Replacements in a minibinder against a DUF4440 domain-containing protein

The target was a DUF4440 domain-containing protein from an unclassified Methanosphaera.

Target sequence: MGDTIKLKFDDNFEGEEKEVLNKLICLTRSICKKDIKNMSKLLHHKFILVRGSGRKELKQEFLRDIRKDVLHYVEATIKNPKINVDGDHATIDVKIYIKTRLSGAQVIWDLKSHFILKKKEEEGWLFREWDTT

Starting binder sequence: MDEEFKEFIKEEIEEAKKEYGDNITYPVLAFSEDESAEEIAEKVEEEILKLIKEKNLSDKEIKQFREFLKTFFDNGFYEDAAQGMLIIFPNV

Predicted complex (target, then binder):
């Protein structure tokens, strides 16, 4: 299959929740396709990735990591997202299975993920945080 | 490790074996809800070193495993192992 994103849930989301879900799909697809420009448009300027260890990466560090492609993202499976929208603030709690390649090996990650999004007047929903602890 | 991920990785292992062959596919599993990412990463290293010691691996396979370990630790990728990970080494 040519798709880089698989959805394993019933997509009954509407309105703002659907818009937030679509942003998650766009971000994960952009990561797998190494579309740095589109990733940057989806990320808040204060975006933080919190890795499983608790270490924080800033937006530019995260973009650099994807650009270097040492850990090569291939495919993501999005499972059972729970989305909450309150004004200009949204959260997503979701399991993401990430298929990657590293040094010739296939590595599949089970990432329990918490995303925080903020809605900006001109840009719409932007990712402020991705917590994988 | 949740049961849904367990089933998912079982399918992925079977797919890899079909593509690369049973006797040249080396799955390494590291899972824990209660262990730190560092502890899970140490288990990954232990299992890979065990494969190097116990299997009749080619020089190329050993080089791949050692290069994987160096890259995995030098870049801090072990920091993401908190929920679980599956590593599949095809014989290349």
């Amino acid at each position: 299959m040519g798709d880089t994103i698989k959805l394993k849930f019933d997509d009954n989301f509407e309105g703002e929740e659907k818009e937030v879900l679509n942003k998650l799909i766009c971000l994960t697809r952009s990561i797998c396709k190494k579309d740095i420009k589109n990733m940057s448009k989806l990320l808040h300027h204060k975006f933080i990735l919190v890795r499983g260890s608790g270490r924080k990466e800033l937006k530019q560090e995260f973009l650099r990591d994807i650009r270097k492609d040492v850990l090569h993202y291939v495919e993501a499976t999005i499972k059972n997202p729970k989305i909450n929208v309150d004004g200009d603030h949204a959260t997503i709690d979701v399991k993401i299975y990430i298929k990657t390649r590293l040094s010739g090996a296939q590595v599949i990650w089970d990432l329990k993920s918490h995303f925080i999004l903020k809605k900006k007047e001109e840009e719409g929903w932007l990712f402020r945080e991705w917590d994988t602890t | 490790m949740d049961e849904e991920f367990k089933e998912f990785i079982k399918e992925e292992i079977e797919e890899a074996k079909k593509e690369y062959g049973d006797n040249i596919t080396y799955p390494v599993l590291a899972f824990s809800e209660d262990e730190s990412a560092e502890e899970i990463a140490e288990k990954v290293e232990e299992e890979i070193l065990k494969l190097i010691k116990e299997k009749n691996l080619s020089d190329k396979e050993i080089k791949q495993f050692r290069e994987f370990l160096k890259t995995f630790f030098d870049n801090g990728f072990y920091e993401d192992a908190a929920q679980g990970m599956l590593i599949i080494f095809p014989n290349v």

Nothing here was measured; every structure and every effect on binding was predicted.

Trial 1. In comparison to the parent (the best design so far, here the starting one), the binder carrying E4A and F68Y showed a loss of predicted affinity. In the binder's first helix, Ala4 gave up the salt bridge from Glu4 to target Lys79. In its third helix, Phe68 had rested against target Leu102, Ala105 and Val107; Tyr68 traded Ala105 for Leu71 and hydrogen-bonded to Thr100. Binder Thr71 also lost hold of target Leu102 and Ser103. The new hydroxyl bond apparently did not repay these losses, and the parent stayed.

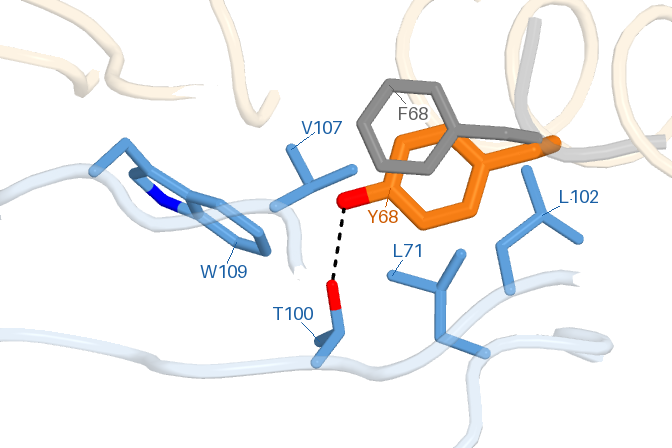
F68Y near target Leu71, Thr100, Leu102 and Val107, with the old binder laid onto the new pose, the old side chain gray, the new one orange and target residues blue. Each close-up shows one of several predicted models, with close polar atoms joined by dashes; the description keeps to bonds found in a majority of the models.

Trial 2. Taken together, Q64R and T71D appeared to favor binding in the model. Both lay in the third helix. Arg64, like Gln64, only grazed the target loop at Ser103 and Gly104. Asp71 kept the threonine's contact with target Leu102 and its hydrogen bond to Ser103, which a carboxylate may accept more strongly. Elsewhere, binder Glu79 gained a salt bridge to target Arg51. Neither replacement could be credited alone, and both entered the parent.

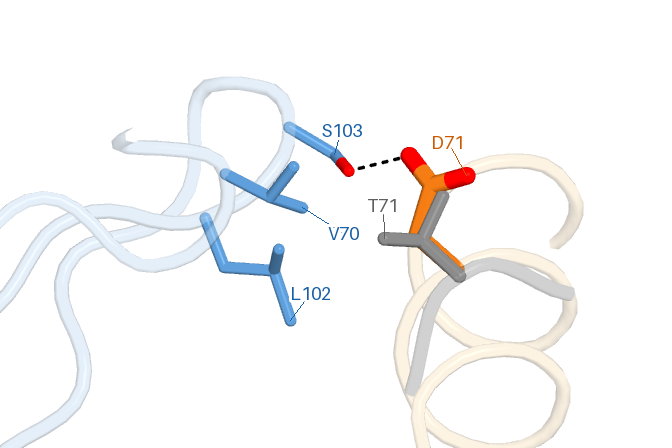
T71D beside target Val70, Leu102 and Ser103.

Trial 3. Per the model, E12R, F72W and G76S probably lowered affinity. Arg12, in the first helix, still touched target Ile108 but put a positive charge where Glu12 had paired with Lys99. The bulkier Trp72, in the third helix, kept target Trp109 and lost Leu102. In the following loop, Ser76 lacked the backbone hydrogen bond from Gly76 to target Arg51, perhaps because that bond needed glycine's flexibility. Any of these could have been responsible, and none was kept.

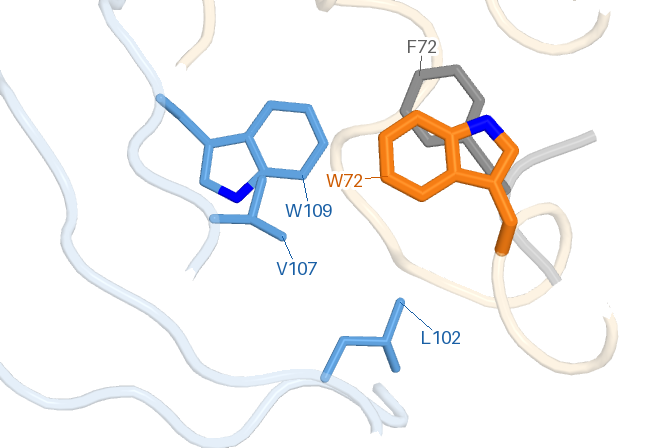
F72W with target Leu102, Val107 and Trp109.

Trial 4. Introducing R64Y and I87A gave a decline in predicted binding. Tyr64 remained at the fringe, brushing target Ser103 through Ala105. Ile87, in the binder's second strand, had leaned on target Val107, which alanine was too short to reach properly, and neighboring Ile88 lost its packing against target Gln106. Thinner packing between the strands seemed the likelier cause. The parent was retained.

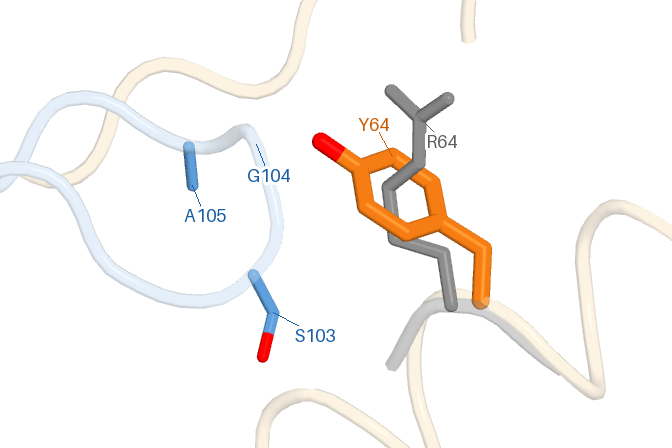
R64Y near target Ser103, Gly104 and Ala105.

Trial 5. The E19Q and E33D variant was predicted to bind worse and was dropped. Glu19, in the first helix, had formed a salt bridge with target Arg101, and the loop residue Glu33 had formed another with Lys112. Neither neutral Gln19 nor the shorter Asp33 held a lasting contact, suggesting that charge and reach mattered. Binder Gly76 and Glu79 also let go of target Arg51.

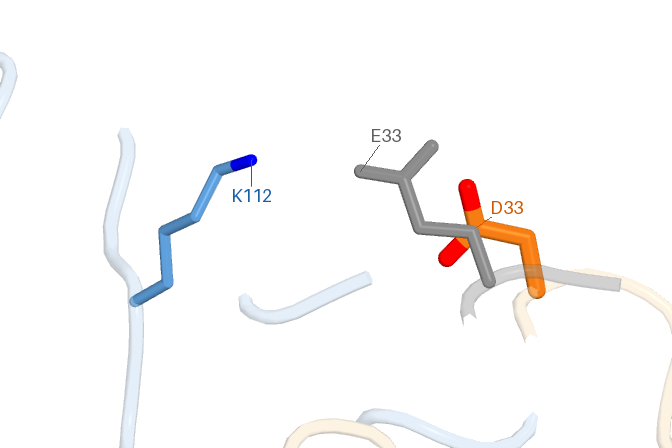
E33D and target Lys112.

Trial 6. Against the parent, F72W, F77N and I87T were predicted to leave a far poorer binder. The model could not place it reliably, so no new contacts could be read. In the parent, Phe72 had met target Leu102 and Trp109, the loop residue Phe77 had covered Val70, Leu71 and Leu102, and Ile87 had met Val107. Enlarging the first and making the others polar plausibly disrupted this hydrophobic patch. All were discarded.

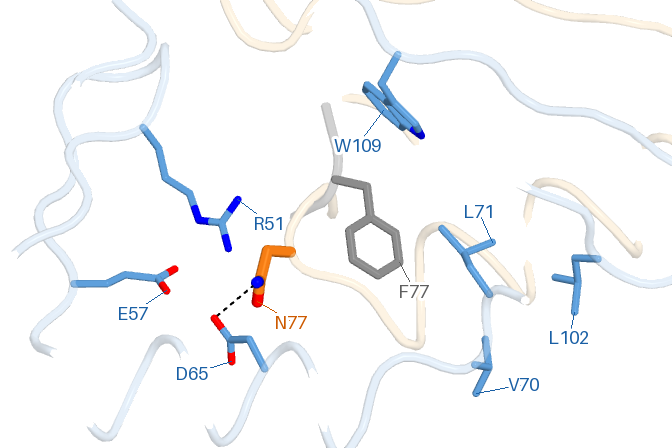
F77N with nearby target residues including Arg51, Val70, Leu71 and Leu102.

Trial 7. In comparison to the parent, the binder carrying P27L and Q83G showed a gain in predicted affinity. Position 27, in the first strand, had no regular target contact either way, though leucine generally suits a strand better than proline. In the loop before the second strand, Gly83 gave up the packing and backbone hydrogen bond of Gln83 with target Asp110. Binder Glu4 gained a salt bridge to target Lys95 and Phe5 reached Trp109, while Phe72 and Ala81 left Trp109 and Glu33 left Lys112. This mixed exchange did not clearly explain the gain. Both replacements were carried forward.

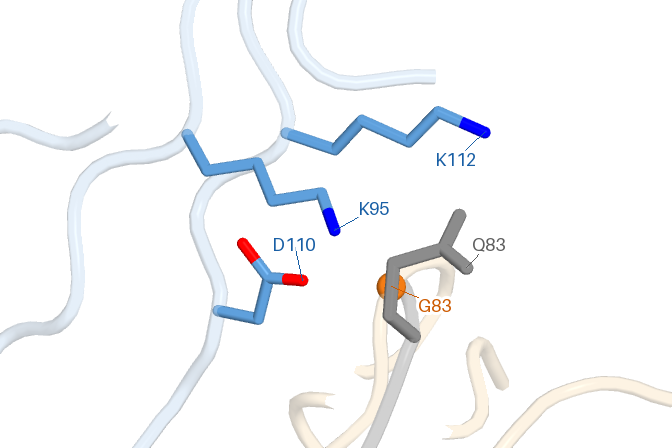
Q83G near target Lys95, Asp110 and Lys112.

Trial 8. Taken together, D2S and V92D appeared to disfavor binding in the model. Near the binder's N-terminus, Asp2 had paired with target Lys95 while lying close to the like-charged Asp110. Ser2 removed both the attraction and the repulsion. Position 92, at the other end of the chain, made no firm contact as either residue. Binder Phe68 slipped from target Ser103 and Met85 from Trp109, but the cause was unclear. The parent stood.

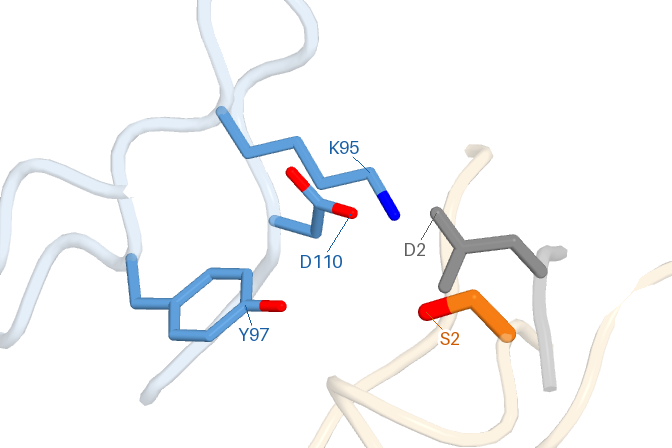
D2S near target Lys95, Tyr97 and Asp110.

Trial 9. Per the model, F68Y, N75A and I88F probably lowered affinity sharply. The binder shifted on the target. Of Phe68's partners, target Leu102, Ser103, Ala105 and Val107, Tyr68 retained only Ala105. Position 75, at the end of the third helix, stayed marginal. Phe88 touched target Ala105 but lost Ile88's backbone hydrogen bond to Gln106, part of the pairing between binder and target strands. As in trial 1, tyrosine at 68 accompanied a loss, although the disturbed strand could have mattered as much. None was adopted.

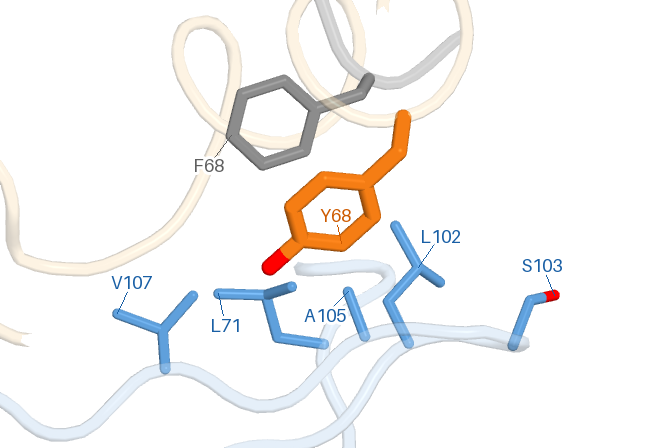
F68Y with target Leu71, Leu102, Ser103, Ala105 and Val107.

Trial 10. Introducing R66K and E67K gave no appreciable shift in predicted binding. In the third helix, position 66 stayed clear of the target, and position 67 only skimmed target Ser103 whatever its charge. Binder Phe5 gained a backbone hydrogen bond to target Tyr97 and Ile87 settled against Val107, without evident benefit. Both sites seemed tolerant, and the parent was unchanged.

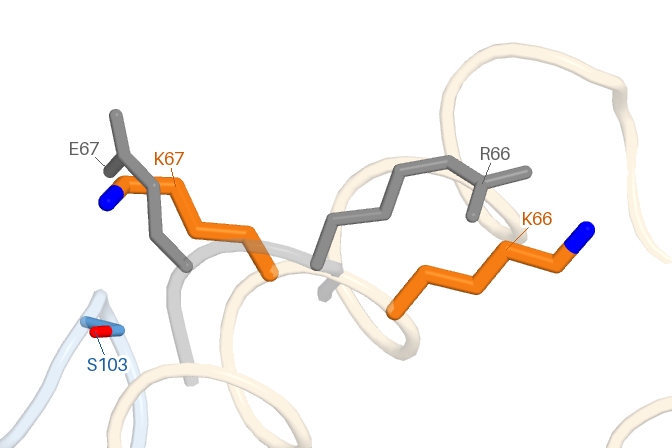
E67K and R66K near target Ser103.

Trial 11. The D2A and I88V variant was predicted to bind worse and was dropped. Ala2 could offer target Lys95 neither a charge nor a side-chain hydrogen bond, and binder Glu4 lost its packing against Lys79. Val88 preserved the backbone bond to target Gln106. The visible losses thus lay at the N-terminus, though a cost from the smaller valine could not be excluded.

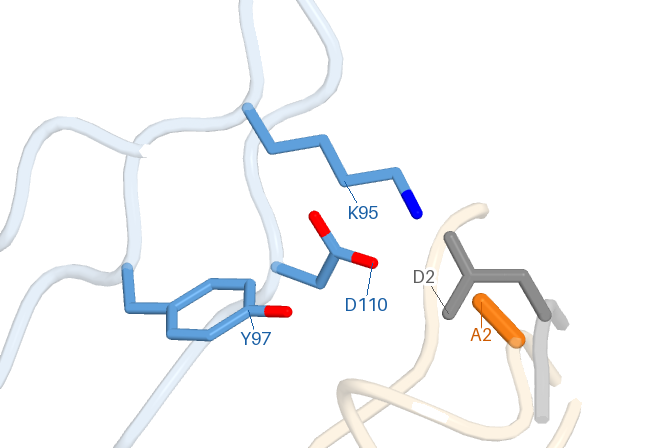
D2A near target Lys95, Tyr97 and Asp110.

Trial 12. Against the parent, F5M, R64A and I87L were predicted to leave a far poorer binder. Phe5, in the first helix, had spanned target Tyr97, Ile108, Trp109 and Asp110; Met5 held only Tyr97 and Asp110. Binder Glu4 also came away from target Lys79 and Lys95. Ala64 stayed peripheral, and Leu87 did rest against target Val107. The flat ring probably covered this stretch of sheet better than a flexible methionine, though the trial did not isolate it. The set was rejected.

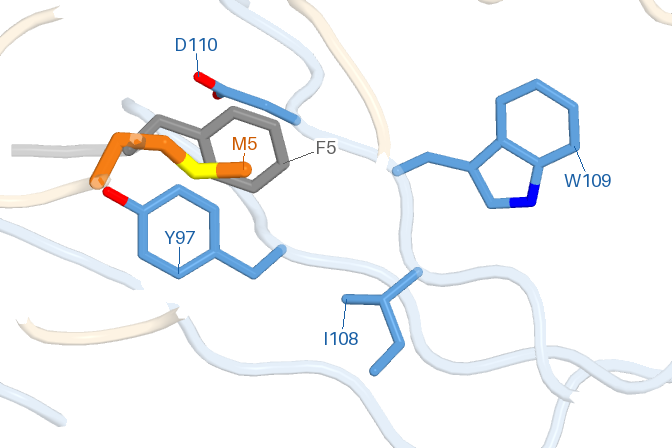
F5M against target Tyr97, Ile108, Trp109 and Asp110.

Trial 13. In comparison to the parent, the binder carrying L29F, E67K and F77L showed essentially no change in predicted affinity. Position 29, in the first strand, did not engage the target, and Lys67 again only skimmed target Ser103. Leu77 kept Phe77's contact with target Leu71 but lost Leu102, while binder Asp80 picked up target Leu111. A smaller hydrophobic side chain seemed adequate at 77. The parent remained.

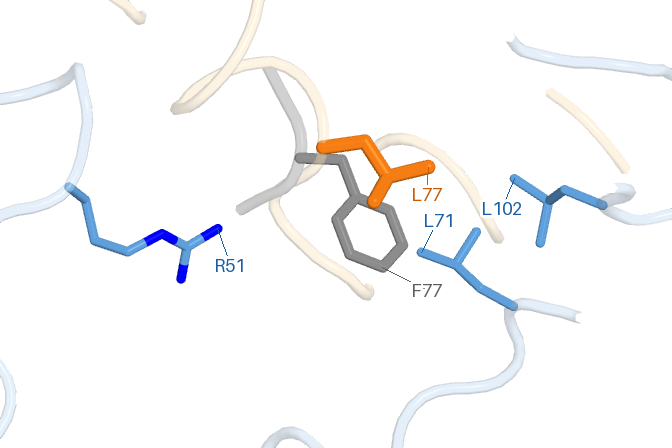
F77L with target Arg51, Leu71 and Leu102.

Trial 14. Taken together, D2S, R66K and F77L appeared to be binding-neutral in the model. Ser2 made a hydrogen bond to target Lys95 in place of the salt bridge, and binder Glu4 lost its own bridge to that lysine. Lys66 stayed off the target, and Leu77 again held target Leu71 without Leu102. Aspartate at 2 therefore looked dispensable, at least in this combination. Nothing was carried forward.

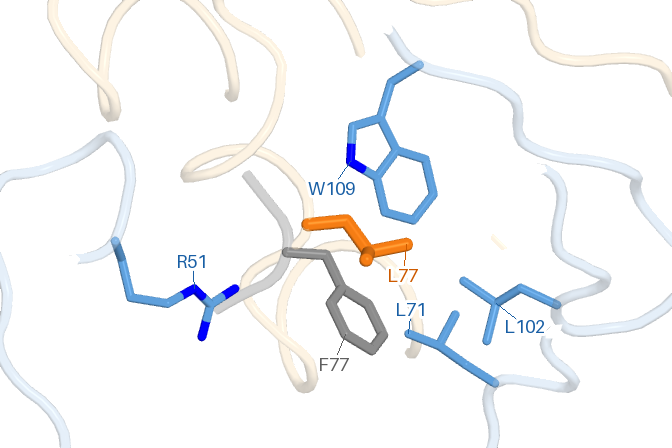
F77L near target Arg51, Leu71, Leu102 and Trp109.

Trial 15. Per the model, F31Q, A82Y and I87T probably lowered affinity. Gln31 lost the contact that the loop residue Phe31 had made with target Ser53. In another loop, Tyr82 kept Ala82's contact with target Gly52 and exchanged Thr133 for Ser53. Thr87, like the parent's isoleucine, only brushed target Ala105 through Val107. Binder Glu4 and Phe5 lost target Lys95 and Trp109, respectively. No single cause stood out, and the parent was kept.

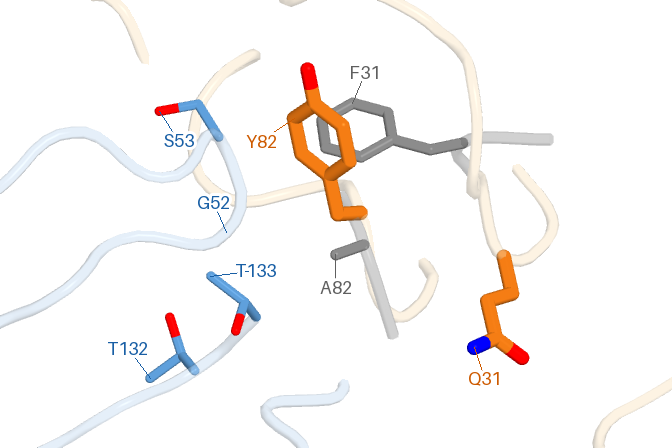
A82Y and F31Q with target Gly52, Ser53, Thr132 and Thr133.

Trial 16. Introducing R64K, D71T and G83V gave a decline in predicted binding. Lys64 drifted off the target. Thr71 kept target Leu102 and the hydrogen bond to Ser103, but lost Val70. Val83 restored packing and a backbone bond with target Asp110, yet the Glu4 and Phe5 contacts gained in trial 7 disappeared. Glycine at 83 may have helped the first helix settle, although the other replacements clouded that reading. None was retained.

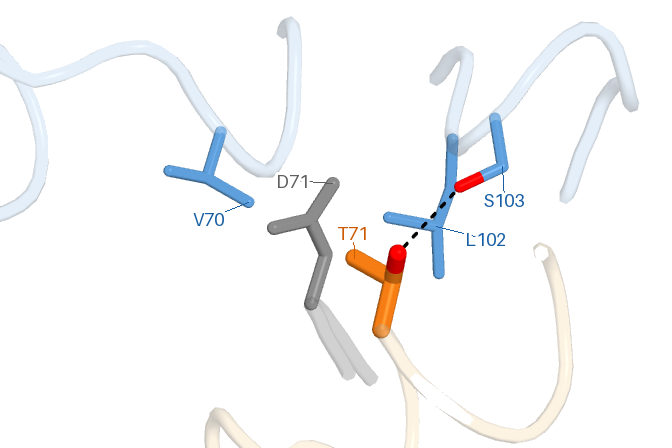
D71T beside target Val70, Leu102 and Ser103.

Trial 17. The D80Q and L86W variant was predicted to bind far worse and was dropped. In the loop, neutral Gln80 lay against target Arg51 and Trp109 but could not replace Asp80's salt bridge to Arg51, and binder Glu79 lost its bridge to target Arg55. In the second strand, Trp86 kept the backbone bond to target Ile108 but lost the leucine's side-chain packing there. Lost charge pairing and an ill-fitting ring may both have contributed.

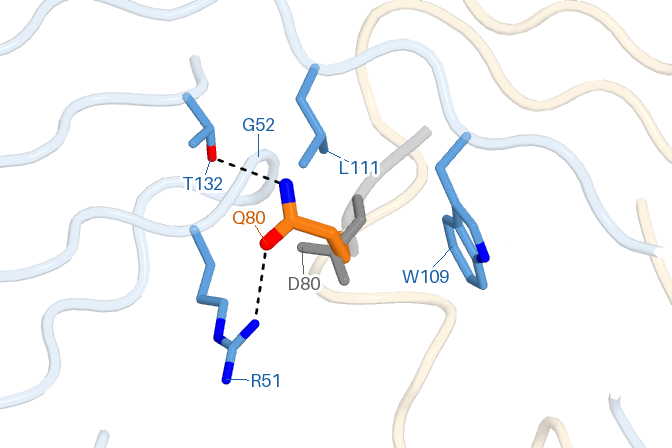
D80Q with target Arg51, Gly52, Trp109 and Leu111.

Trial 18. Against the parent, D2S, E45K and E67K were predicted to leave a better binder. Ser2 only grazed target Lys95, Tyr97 and Asp110, again shedding both attraction and repulsion. Lys45, in the second helix, stayed away from the target, and Lys67 remained marginal. Phe5 gained its backbone bond to target Tyr97 and Ile87 met Val107, while Glu4, Asp71 and Met85 lost target Lys95, Leu102 and Val107, respectively. The same gains had brought nothing in trial 10, so the contacts did not explain the result. E45K was the only untried replacement, but it was not isolated. All three were kept.

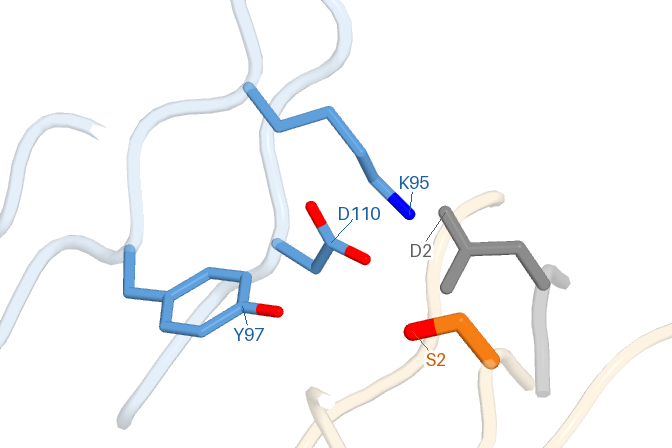
D2S near target Lys95, Tyr97 and Asp110.

The design from trial 18 was the best overall, carrying D2S, P27L, E45K, Q64R, E67K, T71D and Q83G. It was predicted to bind far better than the starting design, with a confidently modelled interface.

Final binder sequence: MSEEFKEFIKEEIEEAKKEYGDNITYLVLAFSEDESAEEIAEKVKEEILKLIKEKNLSDKEIKRFRKFLKDFFDNGFYEDAAGGMLIIFPNV

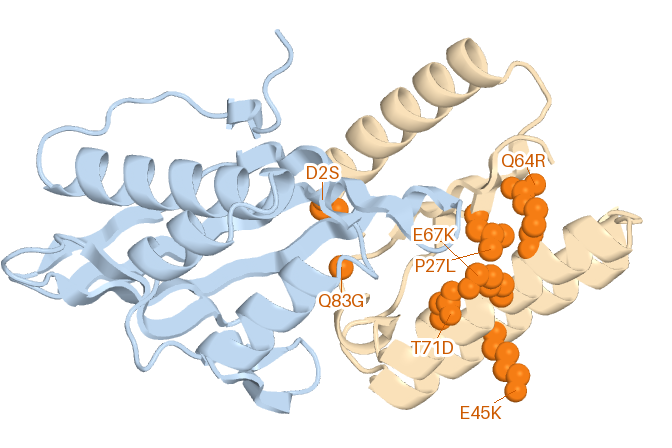
The whole final complex, with the target pale blue, the binder pale orange and side chains that differ from the start as orange spheres.

The predictions, all from combined replacements, favored a binder strand paired with the target's, with backbone bonds from Leu86 to target Ile108 and from Ile88 to Gln106, and with Met85, Ile87 and Phe89 against target Trp109, Val107 and Ala105. They favored hydrophobic side chains alongside it: Phe5 and Phe8 over target Tyr97 and Ile108, Phe68 and Phe72 around Leu102, and phenylalanine or leucine at 77 against Leu71. Acidic residues suited the target's basic ones, with Glu12 at Lys99, Glu79 at Arg55 and Asp80 at Arg51. The preferred designs also had Asp71 bonded to target Ser103, arginine at 64, and glycine at 76 and 83. The predictions counseled against larger aromatics at 68, 72, 86 and 88, methionine at 5, a polar residue at 77, alanine, threonine or leucine at 87, and removing the negative charge at 12 or 80.